# Side-chain substitutions in a nanobody against a Clostridium beijerinckii protein

The target was a polymerase beta nucleotidyltransferase domain-containing protein from Clostridium beijerinckii, possibly a single domain of it. Its site spanned helices, strands and loops, mixing hydrophobic and charged side chains. All structures and outcomes described here are computed predictions, unverified by experiment.

Target: MMDKNLLIMNLKNMMIGLCPDEKFNGISLYLFGSSIKAISSFKDIDIILIYNKKYNNINSIINLRKNMIEYWRKECDIVLDIILLDTCEEREVKFIKKTKAEIIYSK

Starting nanobody: QVQLVESGGGLVQAGGSLRLSCAASGSIFNLNRAGWYRQAPGKQRELVATIFGNGIIMYADSVKGRFTISRDNAKNTVYLQMNSLKPEDTAVYYCRHQYIRSAEDDDYWGQGTQVTVSS

A model of the two together, with the target as the first chain:
Amino acid sequence: MMDKNLLIMNLKNMMIGLCPDEKFNGISLYLFGSSIKAISSFKDIDIILIYNKKYNNINSIINLRKNMIEYWRKECDIVLDIILLDTCEEREVKFIKKTKAEIIYSK
Amino acid sequence: QVQLVESGGGLVQAGGSLRLSCAASGSIFNLNRAGWYRQAPGKQRELVATIFGNGIIMYADSVKGRFTISRDNAKNTVYLQMNSLKPEDTAVYYCRHQYIRSAEDDDYWGQGTQVTVSS
Repeated sequence: MMDKNLLIMNLKNMMIGLCPDEKFNGISLYLFGSSIKAISSFKDIDIILIYNKKYNNINSIINLRKNMIEYWRKECDIVLDIILLDTCEEREVKFIKKTKAEIIYSK
Repeated sequence: QVQLVESGGGLVQAGGSLRLSCAASGSIFNLNRAGWYRQAPGKQRELVATIFGNGIIMYADSVKGRFTISRDNAKNTVYLQMNSLKPEDTAVYYCRHQYIRSAEDDDYWGQGTQVTVSS
């Protein structure tokens, strides 16, 4: 059974492996949802990927999302549920503040 | 390819209501998000409301409490109910659907529908 600290470490390691130094500048990954300790009970892991579209095209971000899902599927049966917002959309919606999302990774 | 057909725009007096519809047709995949954007003359296009594939809904602060986004999955249609309309809501409204599929751009935009709110 995976606790929150192990989950955050695994997500961080995933992002380090998927995001080489020369790609994906201007992204950040956040964890949200308060029921984290029930993760091994088939509850989805809720994360949001925020990207600056000035430095990243949407096709690259969609492909990163696909690779994150595939990476995670190989590790366990728990579904990784990924929301995408660009930085302009986040400023308008304020998802991070409203959900009290916790940062995992930033580049 | 996905085609988005917007409807429901028009002219309305301040305090009035309009309902926008955005019907998706063509090759439909898993939805990441769908939403509504607007652009007033001389301004940047801005997010109004979005609904994510997992059911989470977010609104811009300027429309919260007045606008409601909803989705009919059976019809692949997203709605924006706009109540208590103000002259500052005057804009071209665009629907956006973003889908998940292998390695191609799955971000689609409608042609836009004019909403004009008179005082």

Residues are numbered sequentially along each chain, not by an antibody scheme. Each candidate altered one nanobody residue and was compared with the working design, the best obtained up to that point.

## Asparagine 54 to arginine

Asn54, in CDR2, grazed the target's Asp46, Asp81 and Ile83. For arginine, predicted binding was far lower. No reliable pose emerged despite the nearby acids, perhaps because the longer side chain lacked room.

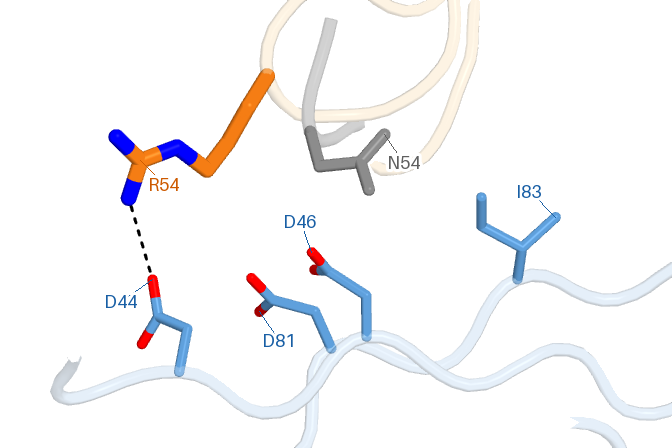
Asparagine 54 (gray) to arginine (orange), with the target's Asp44, Asp46, Asp81 and Ile83 (blue). These views use one predicted model apiece and draw its polar contacts as dashes; the text counts only contacts that most of the models share.

## Glutamine 98 to glutamate

Gln98, in CDR3, lightly touched the target's Ile58, Ile62 and Leu84. The glutamate variant was judged an impaired binder in the model. Its placement was uncertain, possibly reflecting the cost of a charge beside hydrophobic residues.

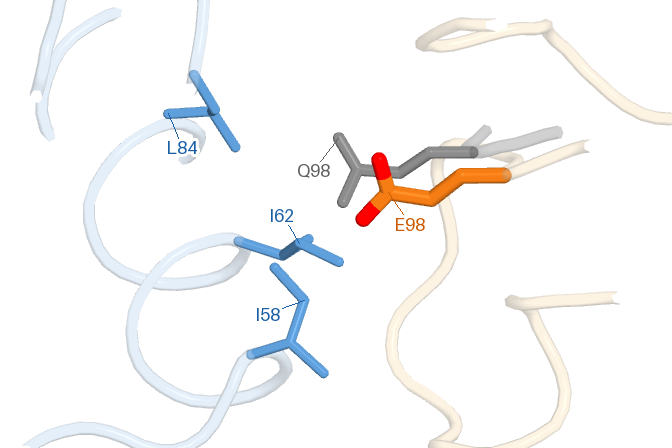
Glutamine 98 to glutamate, with the target's Ile58, Ile62 and Leu84.

## Phenylalanine 52 to tyrosine

Phe52, in CDR2, rested against the target's Ile83, Leu85 and Phe95. Set against tyrosine, the working design was predicted to remain the better binder. The candidate had no dependable pose, and its hydroxyl may have suited this nonpolar patch poorly.

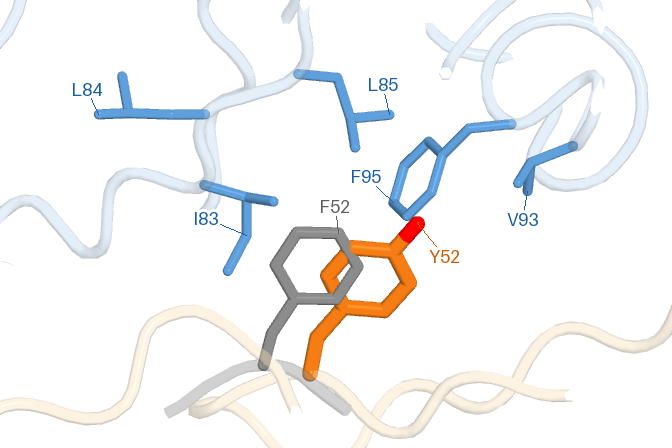
Phenylalanine 52 to tyrosine, with the target's Ile83, Leu85 and Phe95.

## Aspartate 107 to valine

Asp107, in CDR3, only brushed the target's Ile58. With valine, computed binding fell. No convincing complex formed, which so marginal a contact does not explain.

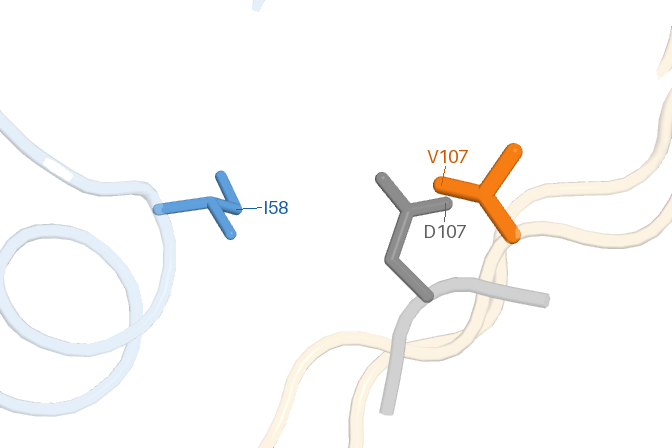
Aspartate 107 to valine, with the target's Ile58.

## Phenylalanine 52 to valine

Valine replaced the ring lying against the target's Ile83, Leu85 and Phe95. The predicted verdict was a poorer binder. The pose was unresolved, and valine was probably too short to cover the patch.

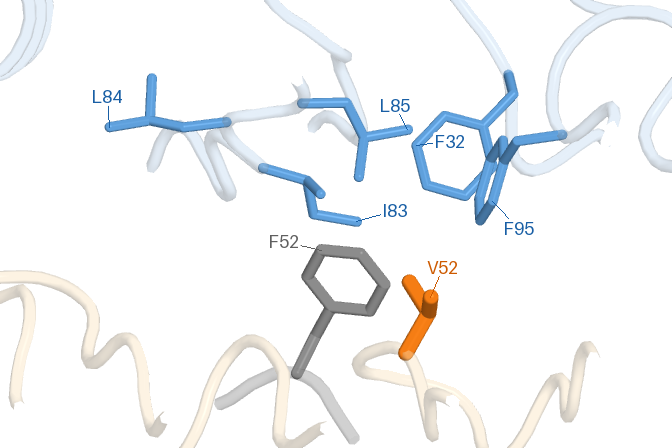
Phenylalanine 52 to valine, with the target's Ile83, Leu85 and Phe95.

## Arginine 96 to tyrosine

Arg96, in CDR3, formed a salt bridge with the target's Glu89. The working design was expected to outperform the tyrosine variant. The candidate could not be placed reliably, plausibly because a neutral ring cannot replace that charge pairing.

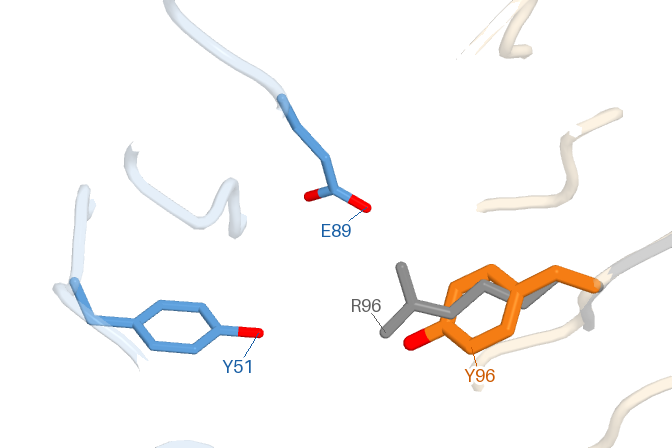
Arginine 96 to tyrosine, laid onto the earlier pose, with the target's Tyr51 and Glu89.

## Arginine 33 to alanine

Arg33, in CDR1, also paired with the target's Glu89 and hydrogen-bonded to its Leu84 backbone. For alanine, modelled binding was lower. No trustworthy pose remained, presumably because a methyl group offers neither charge nor a hydrogen-bond donor.

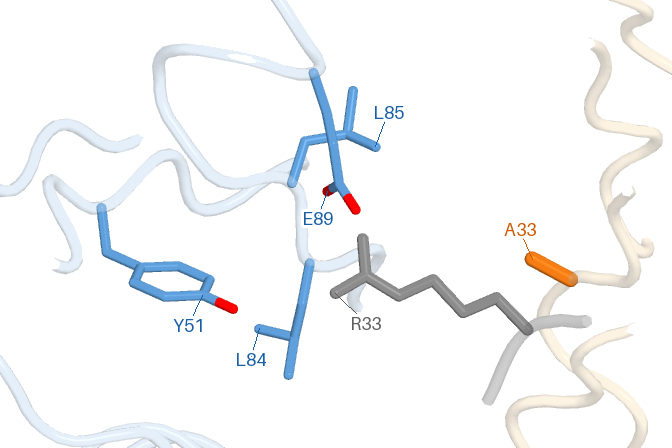
Arginine 33 to alanine, with the target's Leu84, Leu85 and Glu89.

## Phenylalanine 52 to histidine

Histidine took the place of Phe52 beside the target's Ile83, Leu85 and Phe95. This variant was predicted to be an impaired binder. Its binding mode was unclear, suggesting that a smaller, polar ring could not stand in for a hydrophobic one.

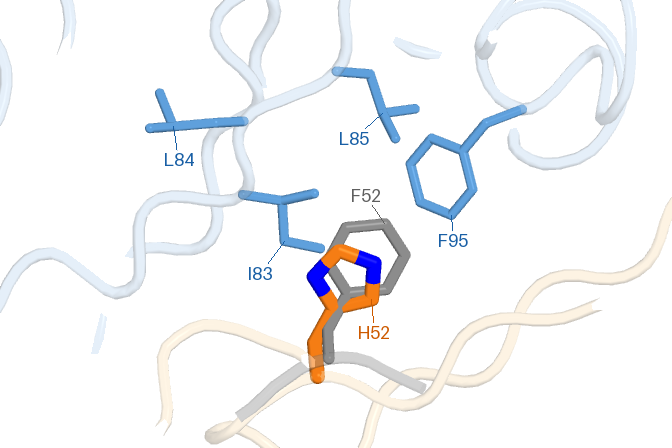
Phenylalanine 52 to histidine, with the target's Ile83, Leu85 and Phe95.

## Methionine 58 to tryptophan

The nanobody's Met58, in CDR2, lay against the target's Val93 and Phe95. Against tryptophan, the working design kept its predicted advantage. No settled pose appeared, and the rigid indole may not have fitted where flexible methionine did.

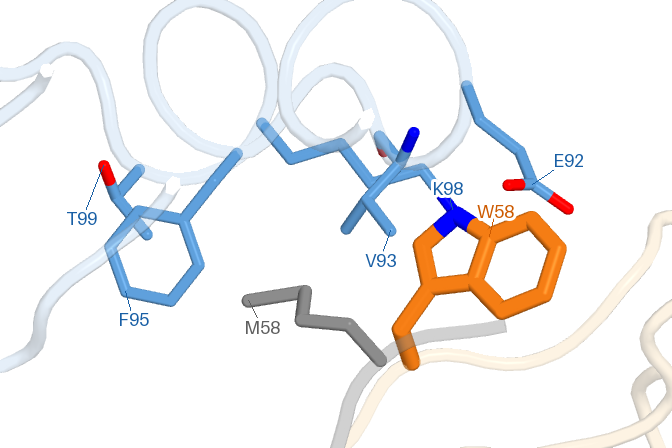
Methionine 58 to tryptophan, with the target's Val93, Phe95 and Lys98.

## Methionine 58 to alanine

Alanine shortened the same side chain, which had reached the target's Val93 and Phe95. Expected binding was lower. The complex was poorly defined, probably for want of that hydrophobic contact.

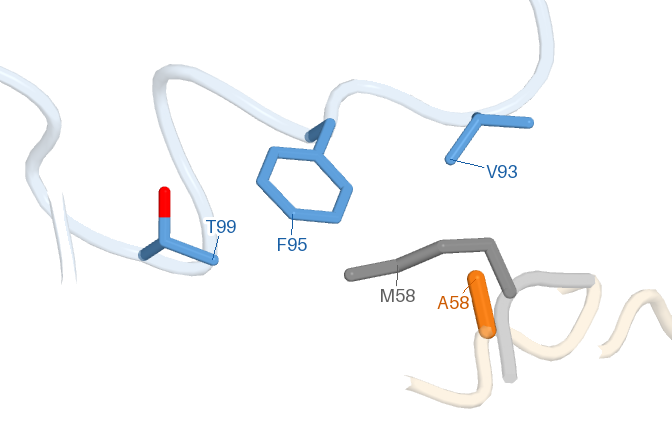
Methionine 58 to alanine, with the target's Val93, Phe95 and Thr99.

## Aspartate 105 to leucine

Asp105, in CDR3, sat against the target's Asn59. The leucine variant was predicted to be a greatly improved binder and became the working design. The pose shifted, and Leu105 packed against the target's Ile58. The nanobody's Asn32 gained packing and a backbone hydrogen bond at target Leu84, while its Arg33 reached Leu85. Framework Tyr37 lost its contacts with target Glu89, and framework Glu46 left the like-charged Glu92. Offering a hydrophobic partner to an isoleucine probably helped, although the rearrangement may also have contributed.

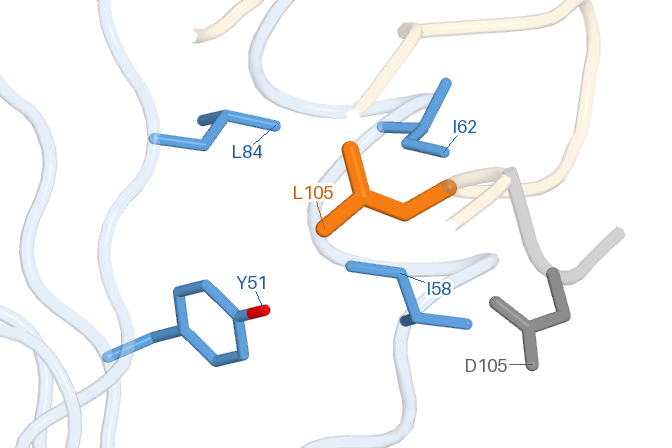
Aspartate 105 to leucine, with the old binder laid onto the new pose and the target's Ile58, Ile62 and Leu84.

## Phenylalanine 52 to leucine

Phe52 now contacted the target's Ile83, Leu85, Val93 and Phe95. Compared with leucine, the working design was by far the better predicted binder. Leu52 retained only Ile83 and Phe95, and the nanobody's Arg33 lost its packing against Leu85. Hydrophobicity apparently did not suffice without the breadth of the ring.

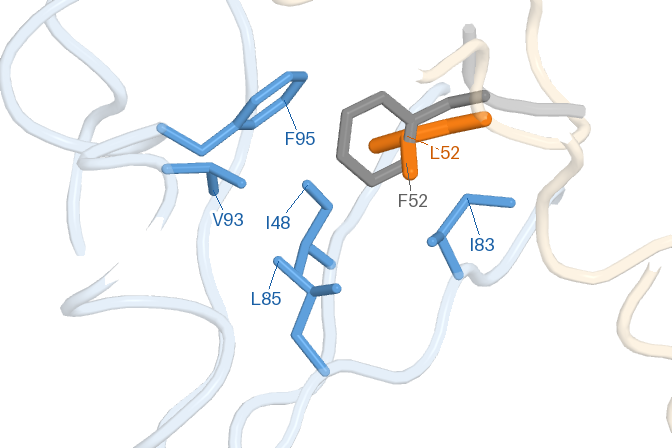
Phenylalanine 52 to leucine, with the target's Ile83, Leu85, Val93 and Phe95.

## Leucine 105 to serine

Leu105 leaned on the target's Ile58. For serine, predicted binding was far lower. No credible pose was found. Together with the aspartate comparison, this suggested that the position needed hydrophobic bulk, beyond the mere absence of charge.

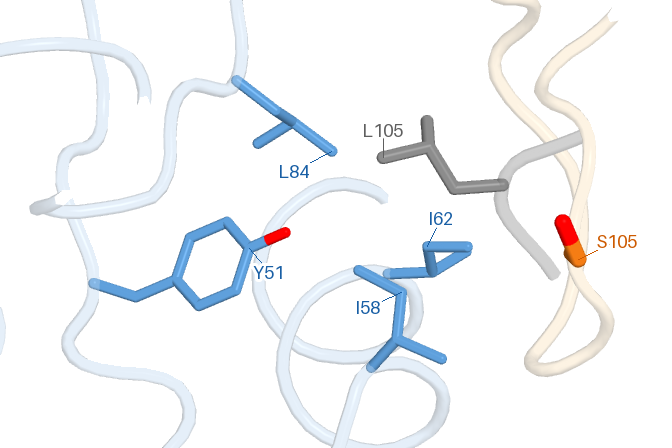
Leucine 105 to serine, laid onto the earlier pose, with the target's Ile58, Ile62 and Leu84.

## Asparagine 32 to glutamate

Asn32, in CDR1, packed against the target's Leu84 and hydrogen-bonded to its backbone. The glutamate variant was computed to be an improved binder and was carried forward. The pose shifted again, and Glu32 formed a salt bridge with the target's Arg65. Tyr37 switched its hydrogen bond from target Glu92 back to Glu89, which framework Leu47 also contacted. The new charge pair probably helped outweigh the loss of Arg33's packing on Leu85 and the return of Glu46 toward Glu92.

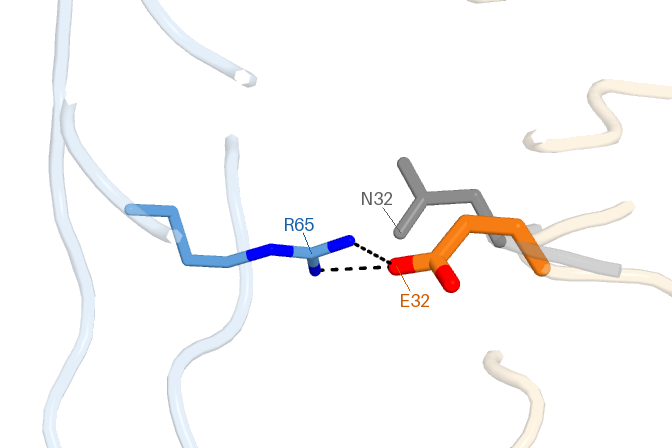
Asparagine 32 to glutamate, with the old binder laid onto the new pose and the target's Arg65.

## Alanine 103 to glycine

Ala103, in CDR3, skimmed the target's Ile62 and Asn63. The glycine variant was predicted to outperform the working design and replaced it. Gly103 made only faint contact with the target's Asn59 and Ile62, and Leu105 lost packing against Ile62. These contacts do not explain the gain, though glycine's backbone freedom may have eased the loop.

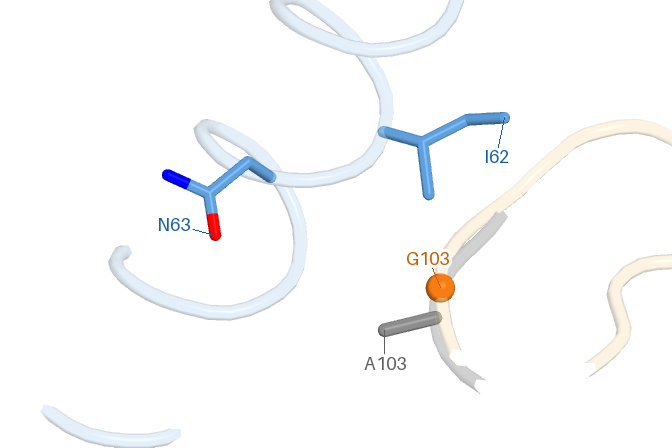
Alanine 103 to glycine, with the target's Ile62 and Asn63.

## Phenylalanine 52 to tyrosine in the updated design

Phe52 by now packed only against the target's Ile83. For tyrosine, modelled binding was lower. Tyr52 reached Leu85 and Phe95 as well, and other packing appeared, but the nanobody's Met58 lost contact with Leu85 and its Asp61 lost a salt bridge to Lys94. Those losses, or a poorly accommodated hydroxyl, may have outweighed the added contacts.

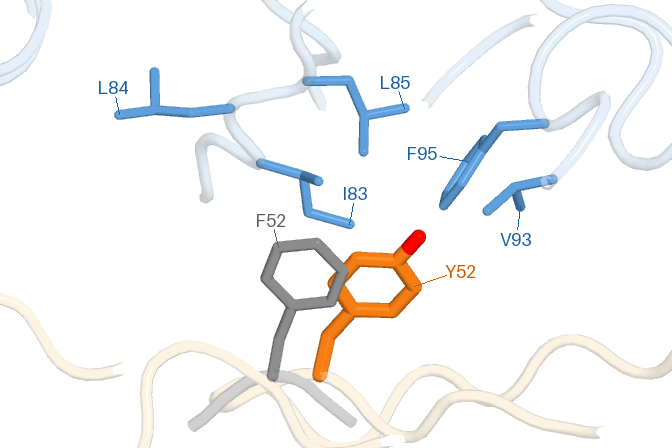
Phenylalanine 52 to tyrosine, with the target's Ile83, Leu85 and Phe95.

## Methionine 58 to tryptophan in the updated design

Met58 spanned the target's Leu85, Val93 and Phe95. The tryptophan variant was predicted to be a severely impaired binder. It again lacked a reliable pose, consistent with too little room for an indole.

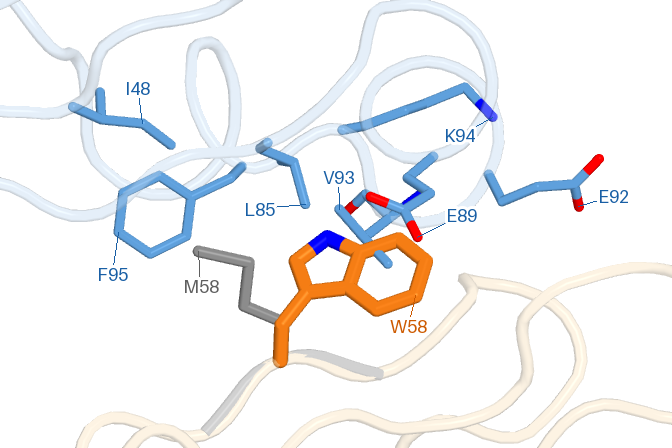
Methionine 58 to tryptophan, laid onto the earlier pose, with the target's Leu85, Val93 and Phe95.

## The resulting design and the target's preferences

The best design combined aspartate 105 to leucine, asparagine 32 to glutamate and alanine 103 to glycine. It was predicted to bind far better than the starting nanobody, with a confidently modelled interface.

Final nanobody: QVQLVESGGGLVQAGGSLRLSCAASGSIFNLERAGWYRQAPGKQRELVATIFGNGIIMYADSVKGRFTISRDNAKNTVYLQMNSLKPEDTAVYYCRHQYIRSGELDDYWGQGTQVTVSS

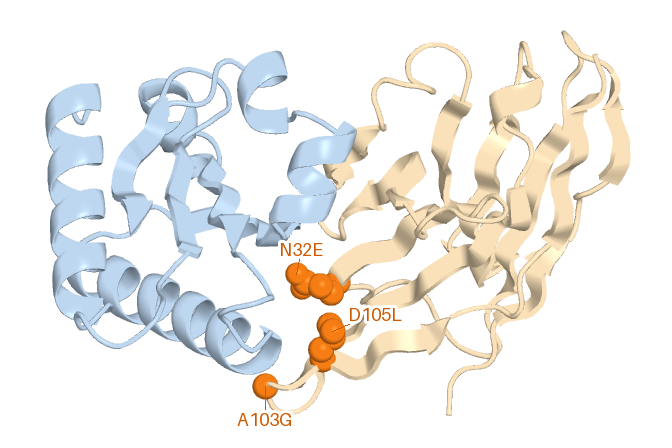
The final complex, with the target pale blue, the nanobody pale orange and the substituted side chains as orange spheres.

The predictions favored hydrophobic cover for two target surfaces. The patch around Ile83, Leu85, Val93 and Phe95 was met by the nanobody's Phe52, Ile56 and Met58, and no replacement tried at 52 or 58 matched the original. The helix bearing Ile58 and Ile62 was met by the nanobody's Leu105 and Ile100, with glycine preferred to alanine at 103.

Around these surfaces, the predictions favored complementary polar groups: nanobody Glu32 for target Arg65, Arg33 and Tyr37 for Glu89, Asn54 for Asp81, and Asp61 for Lys94 and Lys98, although Tyr37 and Asp61 were never varied. Arg96 also appeared worth keeping, though its salt bridge was absent from the final model.

On the nanobody, the predictions argued against smaller or more polar residues at 52 and 105, tryptophan or alanine at 58, arginine at 54, glutamate at 98, valine at 107, and removal of the arginine at 33 or 96.